Researcher: The target is a GCN5-related N-acetyltransferase, possibly a single domain of it.

Its sequence is: MSMEEAQYHIVEQAPTLEAFRYLRLSVGWGEVDGEAAQMSLQNSLYWVCVLDGEEIVGCGRVIGDGGLCFYIQDIIVLPAYQGQKLGRAMMAKIMAYVEKYARKGSFVGLMAADGVEDFYLSYGFMKRPTKGYGPGMIRFF

The starting design, a 67-residue minibinder, is: MTPEERKAAFFALMLELDAIIRENPDSPAAEELKEAHRSFARRFRSGDPPEKDEILEEVRRYVREAQ

Backbone model:
């Protein structure tokens, strides 16, 4: 079946809450508060989804203030659909969005999963810590 | 069983397959399981849902073929 006949296509829209929760479960992430998830769906700057027919099989988002600070989060592809460059296709849309709206002094950040640093280096991200830049810091609730 | 309950039961099984795939995602056996998962999901959407036993047989095949 050709790629076109596989019916994968990208939409620049948030997933439904049901799909977003399912995507997170599919990659082994813990459950999240439903109200917080709904706020994330509504308040992110940009969303992208990959569809197989009508089914959402991947998503990704950009959060931030739309000016100086952008952050990439929740790039998820269902395990059964991984290895088909769908994450790369979504990332292309995400980077096009950031590049369109970023200005002098803006930055975009993310937390790379272990072992995928080279993927993000190809988009011009630099790894931290490095001279003049301390490590990333995270706290879970 | 309502349509909602049938959908929930099916996707619970799909989540179980996802967990298996995540354990060794690059193996040849996992690649076969990925293909089966996609086929089951597409069949479910098209109104030809797989039987539970078909899904379980793919898990058994994975176990036999995993290294």
């Amino acid at each position: 079946m050709s790629m076109e006949e596989a019916q994968y296509h990208i939409v620049e829209q948030a997933p439904t809450l049901e799909a977003f929760r399912y995507l997170r479960l599919s990659v082994g992430w813990g459950e999240v508060d439903g109200e917080a998830a709904q706020m994330s769906l509504q308040n992110s700057l940009y969303w992208v989804c990959v569809l197989d027919g009508e089914e959402i099989v991947g998503c990704g988002r950009v959060i931030g203030d739309g000016g100086l600070c952008f952050y990439i989060q929740d790039i998820i592809v269902l395990p059964a659909y991984q290895g088909q460059k769908l994450g790369r296709a979504m990332m292309a849309k995400i980077m096009a969005y950031v590049e369109k709206y970023a200005r002098k002094g803006s930055f975009v950040g993310l937390m790379a999963a272990d072992g995928v640093e080279d993927f993000y280096l190809s988009y011009g991200f630099m790894k931290r810590p490095t001279k003049g830049y301390g490590p990333g810091m995270i706290r879970f609730f | 069983m309502t349509p909602e309950e049938r959908k929930a039961a099916f996707f619970a099984l799909m989540l179980e397959l996802d967990a298996i795939i995540r354990e060794n995602p690059d193996s040849p056996a996992a690649e076969e399981l990925k293909e089966a998962h996609r086929s089951f999901a597409r069949r479910f959407r098209s109104g030809d849902p797989p039987e539970k036993d078909e899904i379980l047989e793919e898990v058994r095949r994975y176990v036999r073929e995993a290294q």

Where does it sit on the target?

Modeller: The binder's first helix lies against a largely uncharged patch formed by target Y22, L25, S26, V27, P79 and A80. Its second helix runs past target A80 and Y81 to the acidic D52 and E55. All structures and binding outcomes here are computed, and none is measured.

Researcher: In which direction does the binder mutation R42→Q push binding?

Modeller: Downward, in the prediction. On the second helix, R42 forms a salt bridge with target D52 and a hydrogen bond with target Y8. The shorter, neutral glutamine makes no lasting contact, and a new hydrogen bond from binder D18 to target Y22 apparently cannot compensate. The starting design remains the incumbent, our best so far.

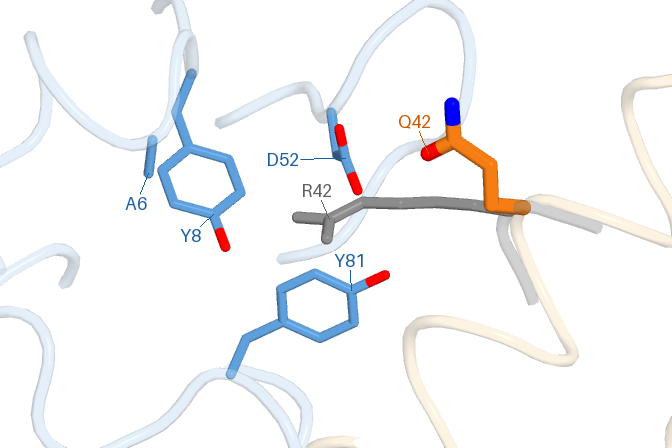
R42→Q near target Y8 and D52, with the old side chain gray, the new one orange and target residues blue. Throughout, dashed lines are the polar contacts of just the one model drawn; the description keeps to bonds found in a majority of the models.

Researcher: Does K34→T give the target a stronger partner than the incumbent?

Modeller: No, a far weaker one is predicted, so it is dropped. K34, on the second helix, rests against target A80. With threonine, the binder cannot be placed reliably. A short, beta-branched side chain may lose that reach and suit the helix less well.

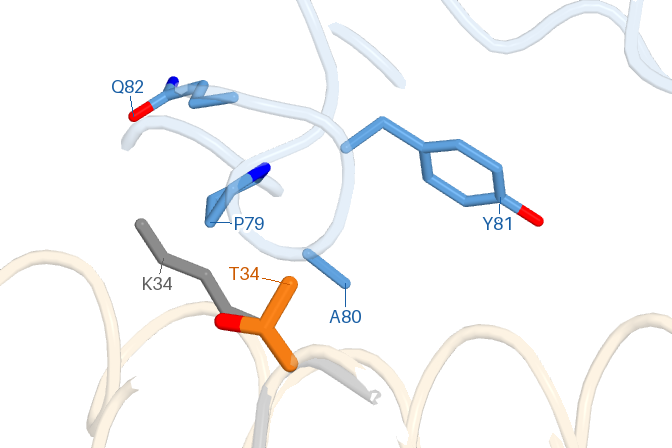
K34→T laid onto the earlier design's pose, near target P79, A80 and Y81.

Researcher: Does L15→E improve affinity?

Modeller: No, predicted affinity drops sharply, and leucine stays. From the first helix, L15 nestles against target Y22, L25 and S26, whereas the glutamate design has no dependable placement. Burying a charge in that uncharged patch is probably costly.

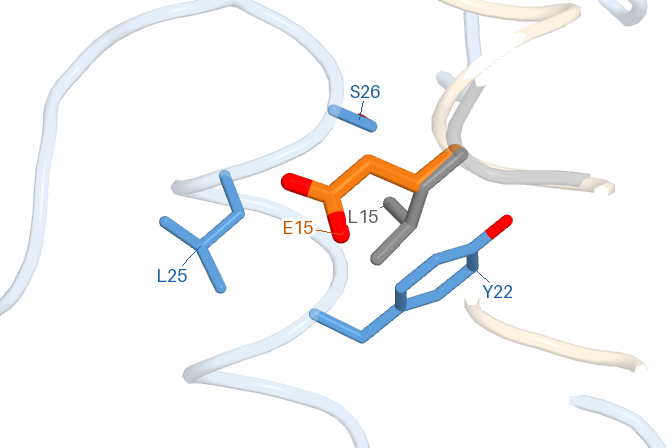
L15→E beside target Y22, L25 and S26.

Researcher: Is the F11→Y design predicted to bind more strongly?

Modeller: Yes, it is predicted to, and it becomes the incumbent. Either ring at this first-helix position leans on target Y22. Meanwhile, binder D18 leaves target S26 and gains a hydrogen bond to the backbone of target A80. The added hydroxyl has no evident partner, so the contacts do not clearly explain the gain.

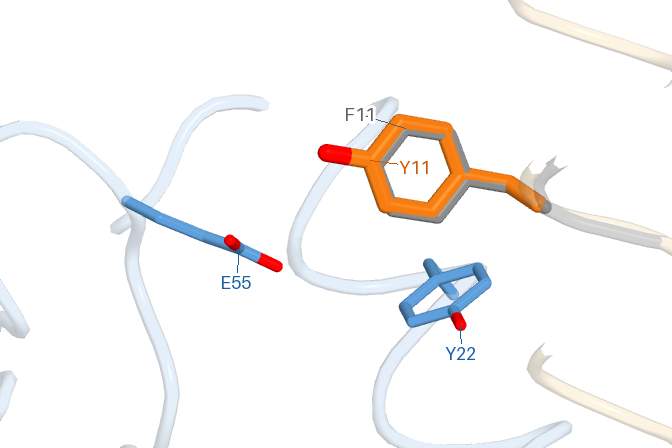
F11→Y with target Y22 and E55.

Researcher: Does D18→W make this a better binder?

Modeller: No, a much worse one as modelled, so the incumbent stands. D18, on the first helix, touches target P79 and bonds to the A80 backbone. Tryptophan instead hydrogen-bonds to target Y22 and spreads over S26, P79 and A80, but binder R22 loses target P79. The large ring may crowd the interface despite its added contacts.

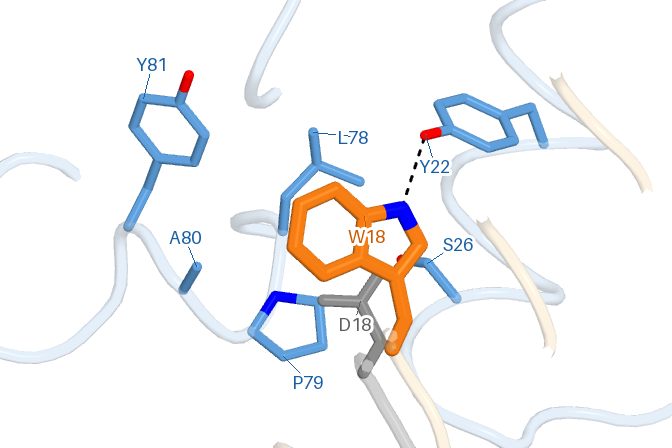
D18→W among target Y22, S26, P79 and A80.

Researcher: Up, down or flat: how does R38→L affect binding?

Modeller: Far down, by prediction, so arginine stays. R38, on the second helix, lies along target A80 and Y81 and hydrogen-bonds to the A80 backbone. With leucine, no trustworthy arrangement of the complex emerges. Leucine lacks both the length and the hydrogen-bond donors, and either could matter.

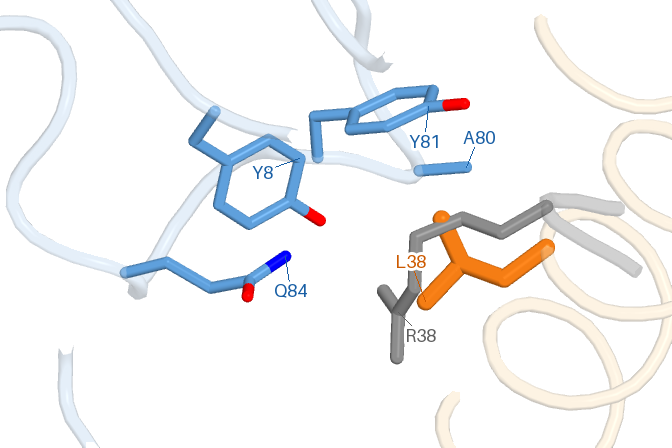
R38→L near target Y8, A80, Y81 and Q84.

Researcher: Which way does D18→T push binding?

Modeller: Nowhere; predicted binding stays about level, and the mutation is not kept. Threonine gives up aspartate's hydrogen bond to target A80, keeps P79 and picks up S26. That bond therefore seems replaceable by a compact side chain's fit.

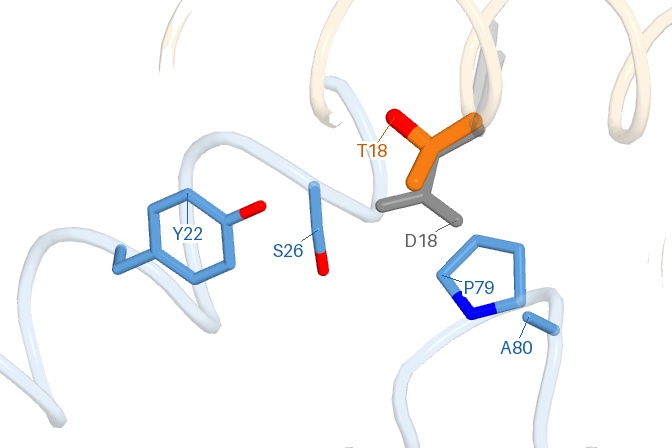
D18→T with target S26, P79 and A80.

Researcher: Does R42→L give the target a stronger partner?

Modeller: No, the expected partner is far weaker, and R42 stays. In the incumbent, it hydrogen-bonds to target Q7 and Y8 and pairs with D52, while leucine holds no steady contact. Binder D18 also trades its bond to target A80 for contact with S26, binder R22 loses target P79, and binder R45 loses its bond to the target D52 backbone. Removing this charged anchor seems to disturb both helices' contacts.

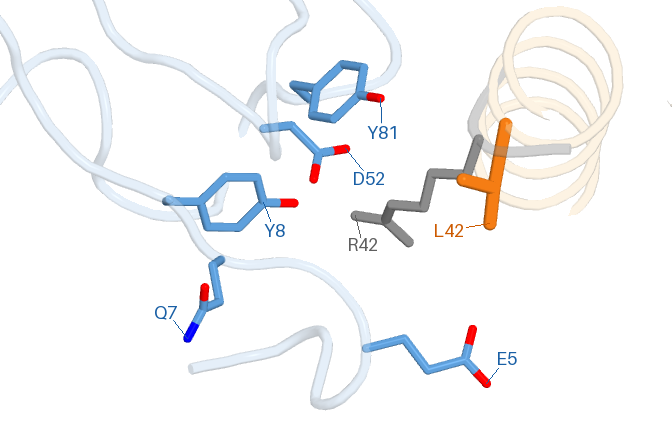
R42→L near target Q7, Y8 and D52.

Researcher: Does Y11→R improve affinity for the target?

Modeller: No, computed affinity falls steeply, so tyrosine remains. Arginine still lies against target Y22 and adds a salt bridge to E55, but the binder shifts and its R22 loses target P79. The new charge pair may draw the binder away from a better overall fit.

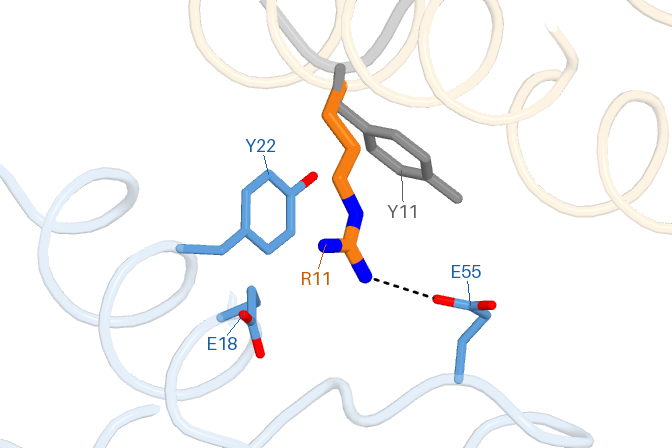
Y11→R with target E18, Y22 and E55.

Researcher: Is the D18→S design predicted to bind more strongly?

Modeller: Yes, stronger binding is predicted, and the incumbent now carries F11→Y/D18→S. Serine loses the hydrogen bond to target A80 but sits against S26 and P79, and binder R22 now also rests on target S26. A small, neutral residue may let the helix settle better. Threonine touches the same target residues without a gain, so its extra methyl group may offset the benefit.

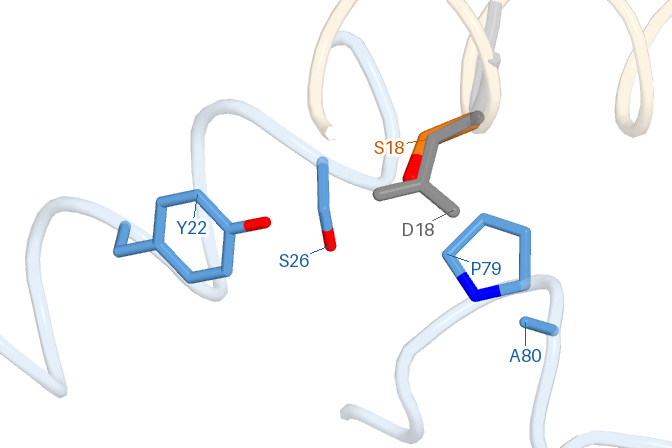
D18→S among target Y22, S26, P79 and A80.

Researcher: Does I21→Q make a better binder?

Modeller: No, a worse one in the prediction, so isoleucine stays. I21, late in the first helix, covers target P79 and A80. Glutamine keeps both and adds a hydrogen bond to the A80 backbone, while binder R22 exchanges target P79 for G28. The bond apparently does not repay the loss of isoleucine's nonpolar fit.

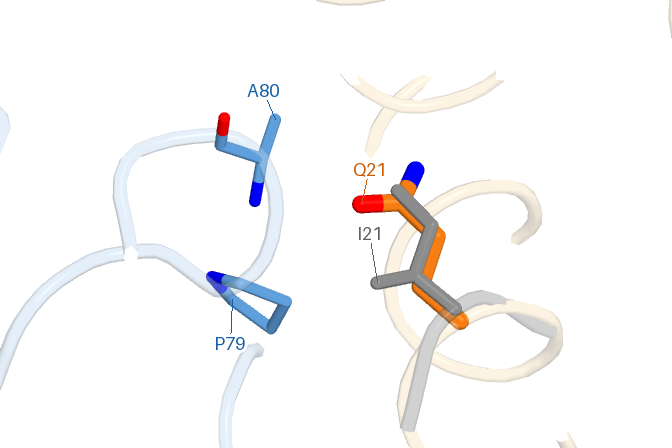
I21→Q beside target P79 and A80.

Researcher: Up, down or flat for A41→S?

Modeller: Flat, as computed, and the incumbent is unchanged. Alanine and serine at this second-helix position both only graze target E55 and Y81, so the hydroxyl seems to have little to do. Binder R22 no longer rests against target S26, at no evident cost.

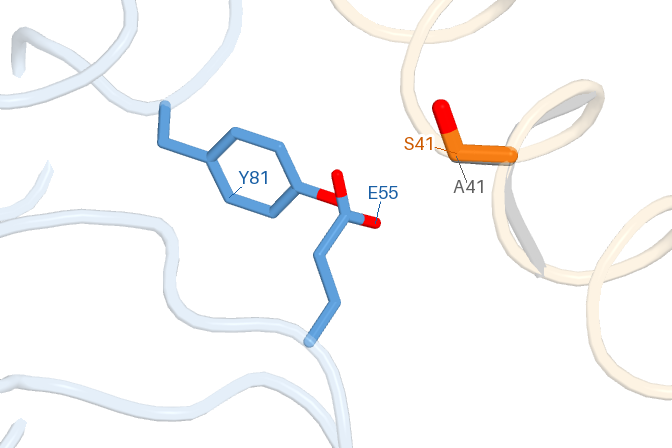
A41→S near target E55 and Y81.

Researcher: In which direction does R38→W push binding?

Modeller: Steeply downward in the prediction, so R38 is retained. Where arginine engages target A80 and Y81, tryptophan leaves the binder's position uncertain. Taken with leucine, this suggests that hydrophobic bulk cannot replace a flexible side chain whose tip bonds to the target backbone.

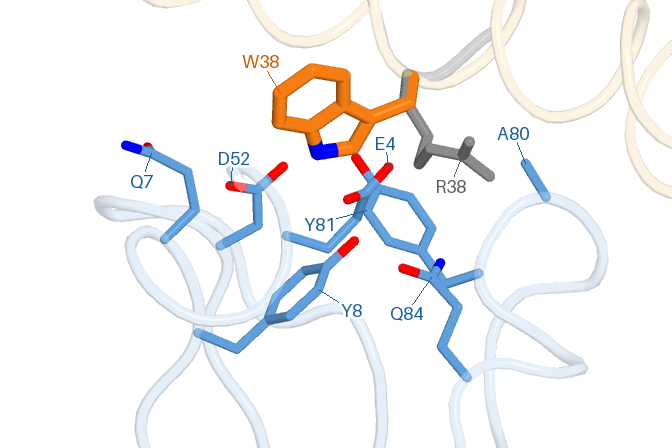
R38→W laid onto the earlier design's pose, near target Y8, A80 and Y81.

Researcher: Would R42→V give the target a stronger partner than the incumbent?

Modeller: No, a much weaker one is expected, and it is set aside. Here R42 lies against target D52 and forms a salt bridge with it, whereas valine scarcely reaches it. Glutamine, leucine and valine all remove that charge pair, the likeliest shared cause of their losses.

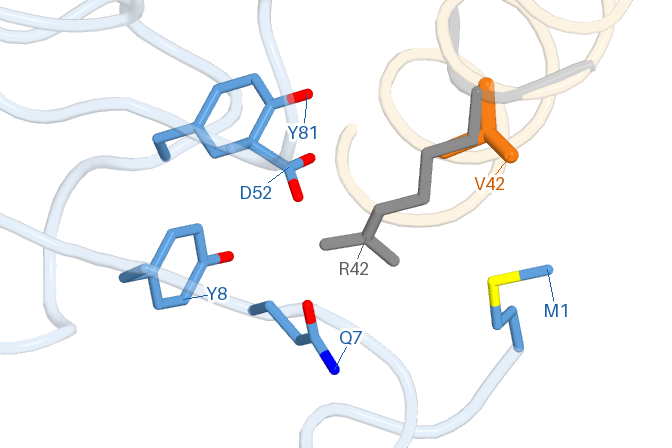
R42→V with target Q7, Y8, D52 and Y81.

Researcher: Does I21→M improve affinity?

Modeller: No, modelled affinity drops, and I21 remains. Methionine still covers target P79 and A80, but binder R22 again moves from target P79 to G28. Since methionine is nonpolar, polarity alone cannot explain both results here. Isoleucine's compact, branched shape may fit better and help position its neighbour.

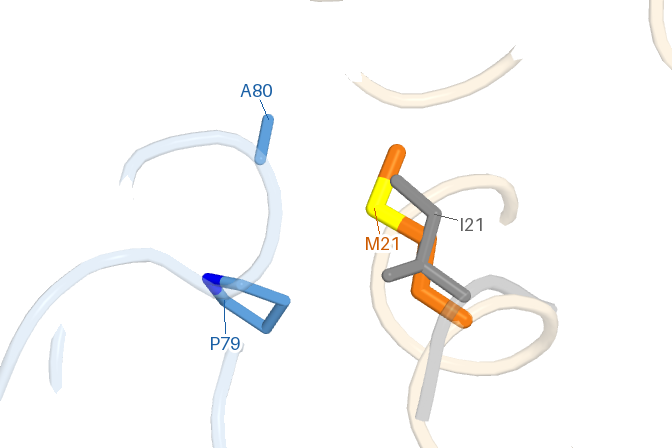
I21→M beside target P79 and A80.

Researcher: Is the R61→E design predicted to bind more strongly?

Modeller: No, it is predicted to be comparable, and it is not adopted. Neither residue at this third-helix position keeps contact with the target, which probably explains why even a charge reversal matters little.

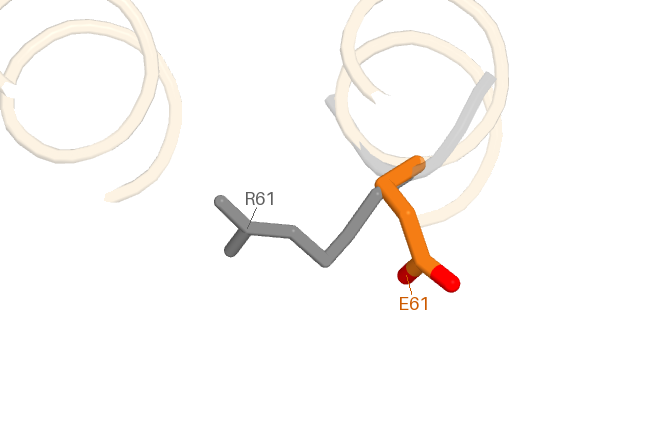
R61→E, with no target residue close enough to be drawn.

Researcher: Does Y11→H make this a better binder?

Modeller: No, it is about the same as modelled, so Y11 stays. Histidine leans on target Y22 just as tyrosine does. With phenylalanine behind tyrosine and arginine far behind, the position seems to prefer an aromatic ring with some polarity.

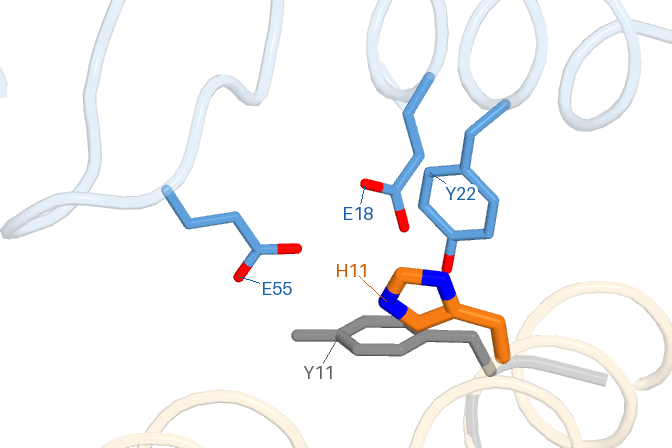
Y11→H with target E18, Y22 and E55.

Researcher: Up, down or flat: what does R22→E do to binding?

Modeller: Down by a large predicted margin, so arginine is kept. At the end of the first helix, R22 hydrogen-bonds to the backbone of target S26 and stretches across S26, V27 and P79. Glutamate retains only P79, probably because it is shorter and cannot donate that bond.

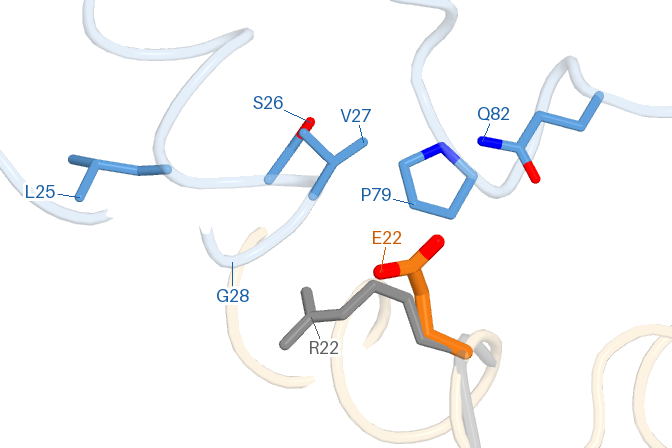
R22→E near target S26, V27, G28 and P79.

Researcher: Which design is best overall?

Modeller: F11→Y/D18→S, which is predicted to bind far better than the start, with a confidently modelled interface.

Its sequence is: MTPEERKAAFYALMLELSAIIRENPDSPAAEELKEAHRSFARRFRSGDPPEKDEILEEVRRYVREAQ

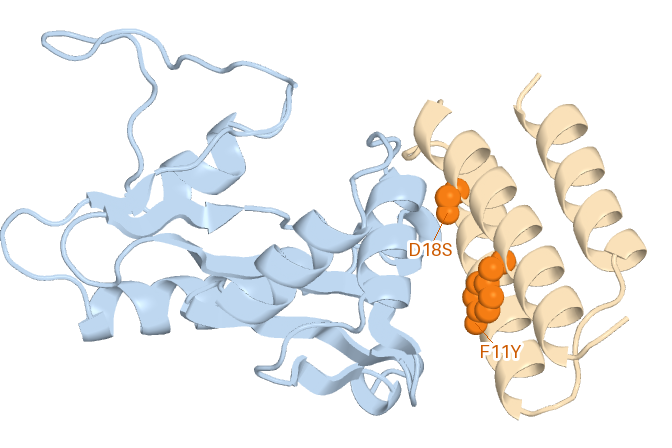
The whole final complex, with the target pale blue, the binder pale orange and the side chains changed by F11→Y/D18→S as orange spheres.

Researcher: What does this target want from a binder?

Modeller: On the binder's first helix, the predictions favor tyrosine or histidine at 11 against target Y22, and leucine at 15 against target Y22, L25 and S26. They favor a small serine at 18, branched isoleucine at 21 over target P79 and A80, and arginine at 22 reaching the target S26 backbone.

On the second helix, they favor long, positive side chains: K34 and R38 at target A80, and R42 paired with target D52. Binder H37 touches target A80, and binder R45 forms salt bridges with target D52 and E55, though neither position is tested by mutation.

The predictions argue against acidic residues at binder positions 15 and 22, bulk at 18, arginine at 11, glutamine or methionine at 21, and trading the basic residues at 34, 38 or 42 for neutral ones. An added hydrogen bond or salt bridge is not enough when the surrounding fit suffers.